Biochemist: The target is bacterial guanylate kinase: MGKSGKLVVISGPSGAGKSTIVAEVLRRTGAAFSVSATTRKPRPGEQDGREYRFVDRAAFERMIDAGELLEWAEVFGQYYGTPAGPVREALAAGRTVVLDIDVQGGLQVHRAMPDATFVLIVPPSAETLSGRLRGRGTESPESIARRLAQARKEIETAQESGVYNDTIINDDLETAIRNVVRIVNRE

The starting minibinder is: MTDREIFLEMFKIHVEEAERGPHELRNLAQFVQANPQFVDTSPEELGNMFAADYRALLERLEAQ

Here is the predicted structure of the unmutated complex.
């Protein structure tokens, strides 16, 4: 009898380096990545089941009503969400699944699957984050300040929820990646 | 620095993130939805944009 797989939800504000960390974590751990469903029309070169599962609006609304999504949101009249079925199947097969979603999506997943692991990626001190953004050469002091305030708000939401029990400071990228890999592989 | 200039700098960061990870497209769209005063593209059109479309919009707005 095999042990059930682990669901890991990774969230964090823009500028924390989450996308880069998730990509490396998937590569190093072999964890499954969940393909989101959307009502957005596919573009040339996108294939159903690869970048997204493309469904029409009526189908997506039936998935909501039937409880078939772990989380979803509506943006500019288009739905995005995480289908529960493929995630549950991968977990039943003993695979680890990684979700790369925002804090609000993470809160929805927690209500559906409270046993999941919730990891919050945060930027380092305000000084370090400012240096990282200025290194791009396109950021003003006002833009940096606004992004720092936005990051604090999203972090506070995650902390106040009590859901995100693992917080990783992305100061050194390789260290942050290794720390998340350790959490993903933790018993 | 104007509010518009701050918007464009943040927009650029979001576009770069969406180009690296398709899951970030949702975050980019949410950012633009929160700042409708700086774009005149319809919500329906915006809802059907991919990262490359948002890149083109950013470049057009930067040229104004």
């Amino acid at each position: 009898m095999g042990k059930s797989g682990k669901l890991v939800v990774i969230s964090g504000p823009s500028g924390a380096g989450k996308s880069t960390i998730v990509a490396e974590v998937l590569r190093r751990t072999g964890a499954a990545f969940s393909v989101s469903a959307t009502t957005r029309k596919p573009r040339p070169g996108e294939q159903d089941g690869r970048e997204y599962r493309f469904v029409d609006r009526a189908a997506f609304e039936r998935m909501i009503d039937a409880g078939e999504l772990l989380e979803w949101a509506e943006v500019f009249g288009q739905y995005y969400g995480t289908p529960a079925g493929p995630v549950r199947e991968a977990l039943a097969a003993g695979r680890t699944v990684v979700l790369d979603i925002d804090v609000q999506g993470g809160l929805q997943v927690h209500r559906a699957m409270p046993d999941a692991t919730f990891v919050l990626i945060v930027p380092p001190s305000a000084e370090t984050l400012s240096g990282r953004l200025r290194g791009r050469g396109t950021e003003s002091p006002e833009s940096i300040a606004r992004r720092l305030a936005q990051a604090r708000k999203e972090i506070e939401t995650a902390q106040e929820s009590g859901v995100y029990n693992d917080t990783i400071i992305n100061d050194d990228l390789e260290t942050a990646i290794r720390n998340v890999v350790r959490i993903v592989n933790r018993e | 620095m104007t509010d518009r200039e701050i918007f464009l700098e943040m927009f650029k960061i979001h576009v770069e993130e969406a180009e690296r990870g398709p899951h970030e497209l949702r975050n980019l769209a949410q950012f633009v939805q929160a700042n409708p005063q700086f774009v005149d593209t319809s919500p329906e059109e915006l809802g059907n944009m991919f990262a490359a479309d948002y890149r083109a919009l950013l470049e057009r707005l930067e040229a104004q």

Structural biologist: However plausible they look, all the structures and binding effects here are computed rather than measured.

Biochemist: Binder M49, in a loop, only grazes target R40. Would swapping the starting design for the M49W variant improve our hit?

Structural biologist: No, it's predicted to be a lateral change. Tryptophan also just grazes R40, so its extra bulk seems to go unused. The start remains our baseline.

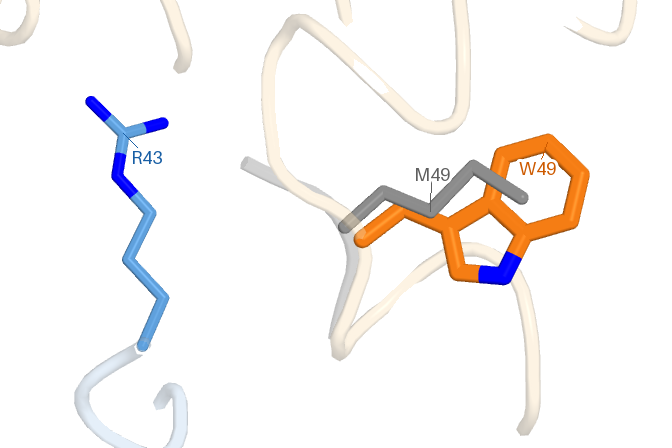
M49W near target R43, with the old side chain gray, the new one orange and target residues blue. Throughout, dashed lines are the polar contacts of just the one model drawn; the discussion ignores those that don't recur across predictions.

Biochemist: Binder N48, in helix 3, brushes target R40, K41 and Q78. Tell me whether N48Q affects binding.

Structural biologist: It seems to: predicted binding improves. Glutamine packs against K41, probably because its extra methylene provides the reach. This becomes the baseline.

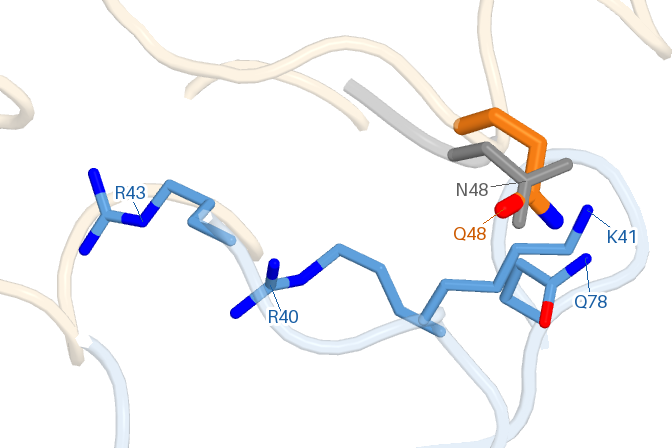
N48Q with target R40, K41, R43 and Q78.

Biochemist: Binder A29, in helix 2, rests against target F76. Could A29M cost the binder some grip?

Structural biologist: Yes, the modelled grip loosens sharply. Methionine lies against target V75 and Y80 instead, and binder Q33 loses its hydrogen bond to the F76 backbone. A long side chain may keep the helix from seating closely.

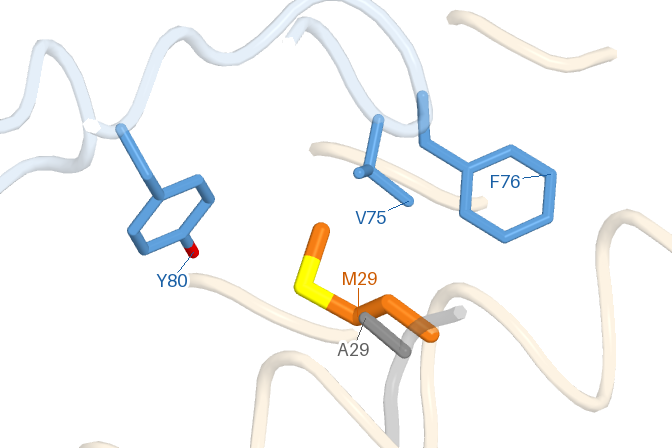
A29M with target V75, F76 and Y80.

Biochemist: Binder G47, in helix 3, lightly touches target R40, F76 and Q78. Is G47P predicted to be the better binder?

Structural biologist: No, it's predicted to be far worse. There's no reliable pose to read contacts from, but proline restricts the backbone and lacks an amide hydrogen, so it may distort the helix.

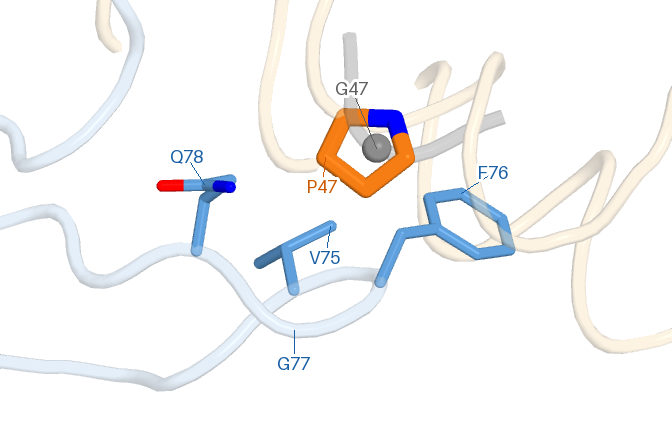
G47P with target V75, F76, G77 and Q78.

Biochemist: Binder M10, in helix 1, lies against target R146, R147 and Q150. Could M10E boost predicted binding?

Structural biologist: No, it's predicted to reduce binding. Glutamate touches both arginines without forming a salt bridge, and the Q150 contact goes. Their hydrocarbon stems may suit a nonpolar partner better.

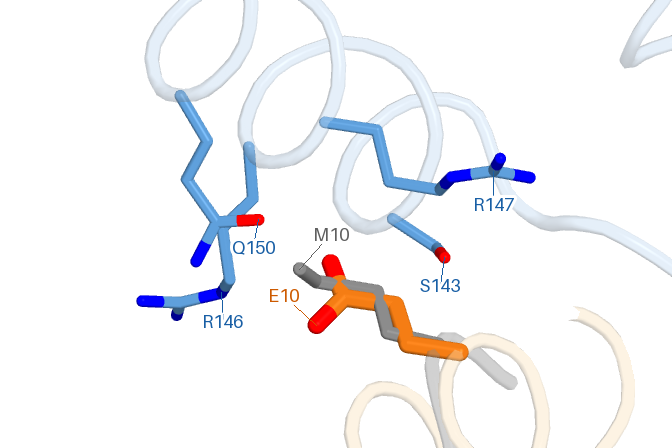
M10E with target S143, R146, R147 and Q150.

Biochemist: Binder I6, on the same helix, contacts target E142 and R146. State how I6R alters the interaction.

Structural biologist: The predicted interaction is greatly diminished. Arginine retains only R146, and binder E9 loses its hydrogen bond to target S140. Replacing a compact hydrophobe with a positive charge beside R146 probably unsettles this end of the helix.

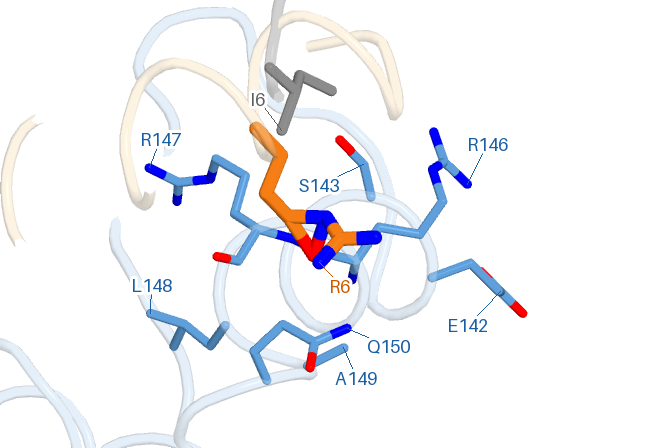
I6R with target E142, S143, R146, R147 and Q150.

Biochemist: Binder F50, in a loop, leans on target R43. Would trading the baseline for F50D improve our hit?

Structural biologist: Yes, a large predicted improvement. Aspartate still contacts R43. No salt bridge appears, but a negative charge plausibly suits this basic loop of the target. We carry F50D forward alongside N48Q.

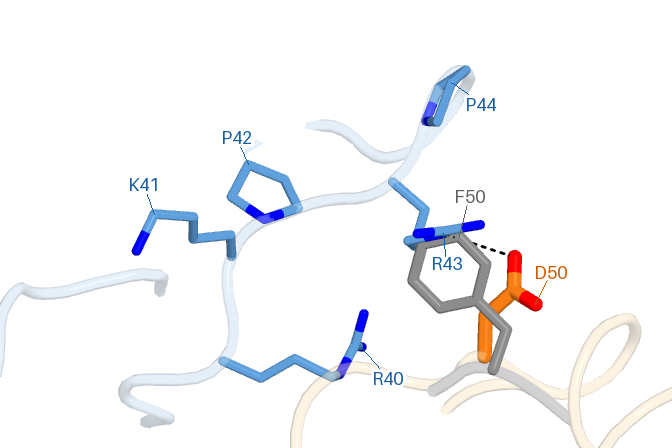
F50D with target R40, K41, P42, R43 and P44.

Biochemist: Binder E24, in helix 2, touches target S19 and sits near the like-charged D100. Tell me whether E24Q affects binding.

Structural biologist: It doesn't appear to, in the prediction. Glutamine hydrogen-bonds to D100 but gives up the S19 contact, perhaps an even exchange. We keep E24.

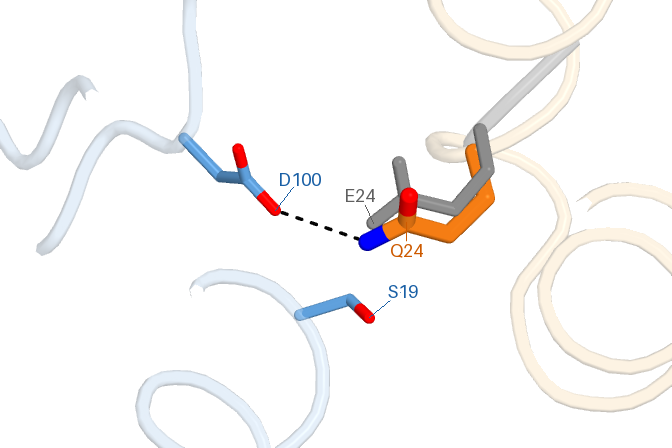
E24Q with target S19 and D100.

Biochemist: Binder D3, in helix 1, has no consistent target contact. Could D3E cost some grip?

Structural biologist: No, the computed grip stays about as before. Glutamate forms a salt bridge with target R146, while binder H14 loses its hydrogen bond to target S14. Those changes may offset each other, and D3 stays.

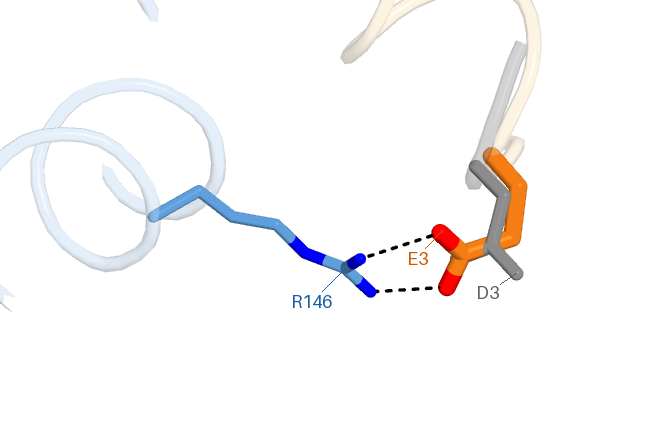
D3E with target R146, the old binder laid onto the new pose.

Biochemist: Binder A34, in helix 2, also lacks a steady partner. Is A34E the better binder?

Structural biologist: No, it's predicted to be comparable. Glutamate finds no lasting contact either, which probably explains the indifference.

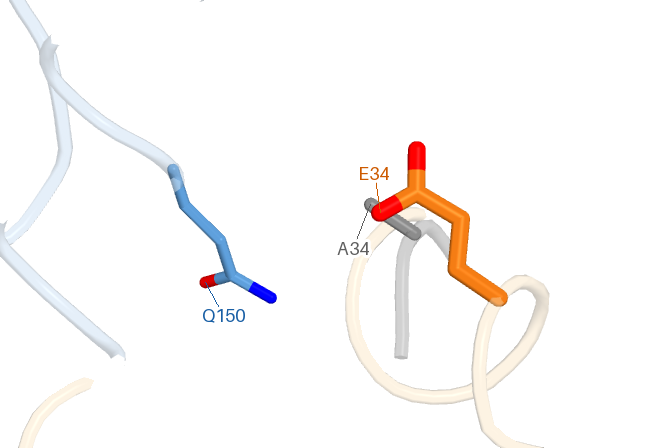
A34E near target Q150.

Biochemist: In this baseline, binder E9 in helix 1 holds no stable contact. Could E9D boost predicted binding?

Structural biologist: No, binding is expected to stay level. Aspartate keeps the charge on a shorter side chain and picks up no partner.

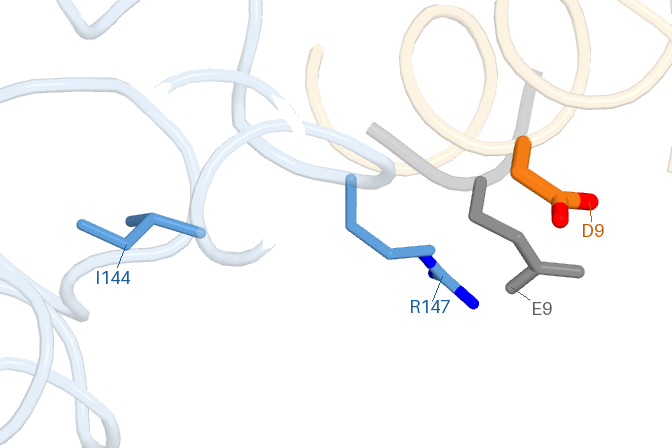
E9D near target I144 and R147.

Biochemist: State how E9F, at that same unengaged position, alters the interaction.

Structural biologist: It leaves the predicted interaction essentially unaltered. The ring settles against target L133 and R136, and the contacts don't explain why that brings no gain. E9 stays.

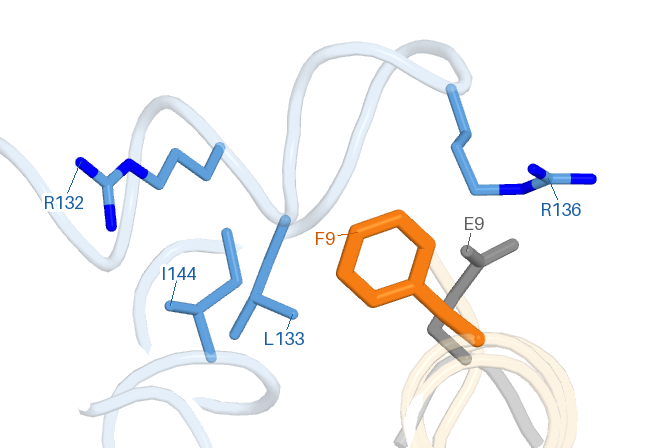
E9F with target R132, L133, R136 and I144.

Biochemist: Binder G21, in the loop before helix 2, touches nothing consistently. Would adopting G21F improve our hit?

Structural biologist: Yes, a predicted improvement. Phenylalanine packs against target S19 and T20, and binder H23 gains a hydrogen bond to S19. The ring probably covers surface that glycine left bare. G21F joins the baseline.

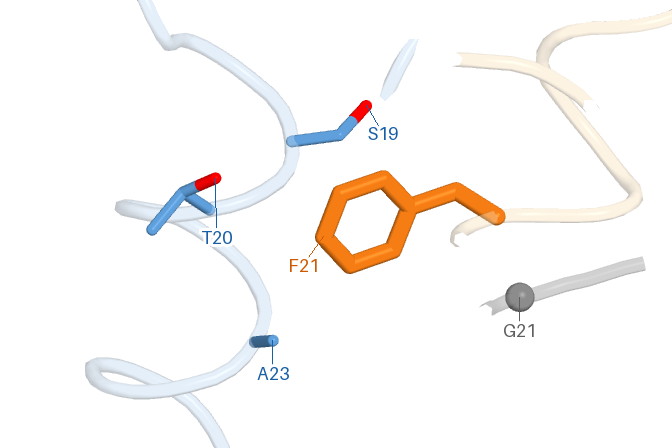
G21F with target S19, T20 and A23.

Biochemist: Binder P43, in helix 3, sits against target F76. Tell me whether P43V affects binding.

Structural biologist: It doesn't appear to change predicted binding. Valine meets F76 too, so either small nonpolar side chain seems adequate. We keep proline.

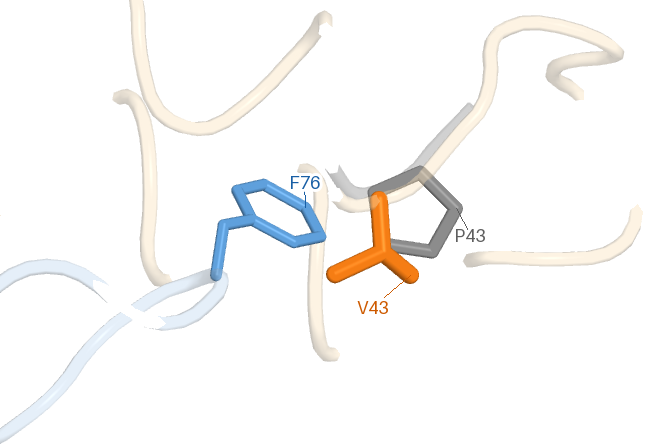
P43V with target F76.

Biochemist: Binder N27, in helix 2, skims target K18 and D102. Could N27T cost some grip?

Structural biologist: No, the modelled grip holds about steady. Threonine skims target S14 instead, and binder Q33 loses its hydrogen bond to the target's F76 backbone. Neither side chain at 27 seems to contribute much, and N27 stays.

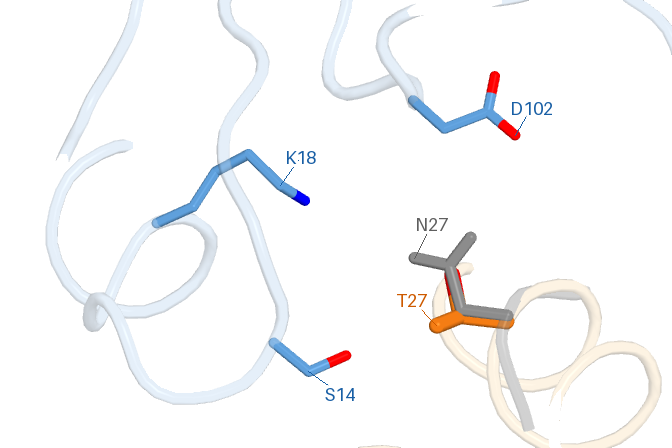
N27T with target S14, K18 and D102.

Biochemist: Binder D50 contacts target R43, with the like-charged E46 nearby. Is D50Y the better binder?

Structural biologist: No, it's predicted to be worse. Tyrosine still touches R43, as phenylalanine did. Both aromatics trail aspartate, which suggests the charge is worth having despite E46.

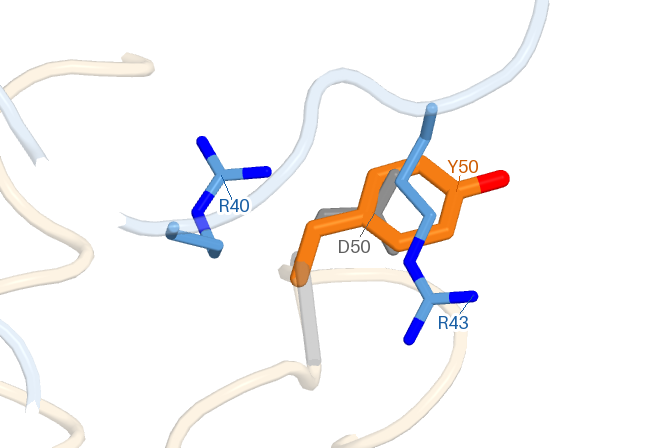
D50Y with target R40 and R43.

Biochemist: Binder E24 now forms a salt bridge with target K18 and a hydrogen bond with S19, and is still close to D100. Could E24Q boost predicted binding in this baseline?

Structural biologist: No, computed binding stays about level. Glutamine hydrogen-bonds to S19 and D100 but forfeits the salt bridge. Relief from repulsion may balance the lost attraction, so we keep E24.

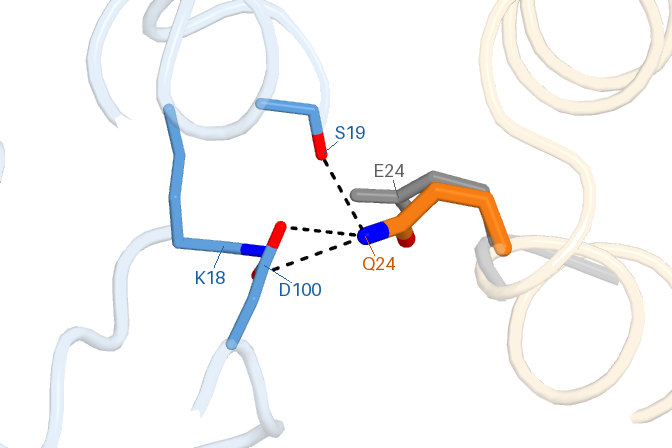
E24Q with target K18, S19 and D100.

Biochemist: Which design comes out best overall?

Structural biologist: The one combining G21F, N48Q and F50D, predicted to bind far better than the start: MTDREIFLEMFKIHVEEAERFPHELRNLAQFVQANPQFVDTSPEELGQMDAADYRALLERLEAQ

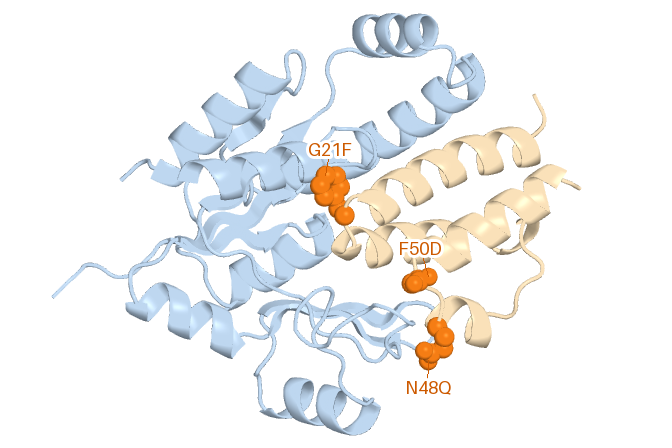
The final complex, target pale blue and binder pale orange, with side chains that differ from the start as orange spheres.

Biochemist: What does this target want from a binder?

Structural biologist: The predictions favor nonpolar side chains at binder positions 6 and 10, against the target helix bearing R146 and R147. They also favor an aromatic ring at 21 over target S19 and T20, glutamine at 48 reaching target K41, and aspartate at 50 beside target R43.

In the final model, binder A29, V32, Q33, P43 and L46 gather around target F76, where alanine at 29 fares much better than methionine. Binder R26 forms salt bridges with target E71 and D102, and binder D53 with target R43, though neither position was varied. Binder position 24 accepts glutamate or glutamine, and the mutations at 3, 9, 27, 34, 43 and 49 make little predicted difference.

The predictions argue against arginine at binder position 6, glutamate at 10, bulk at 29, proline at 47 and an aromatic at 50. They also caution against trusting an added contact by itself, since the salt bridge from binder E3 and the packing from binder F9 bring no clear computed gain.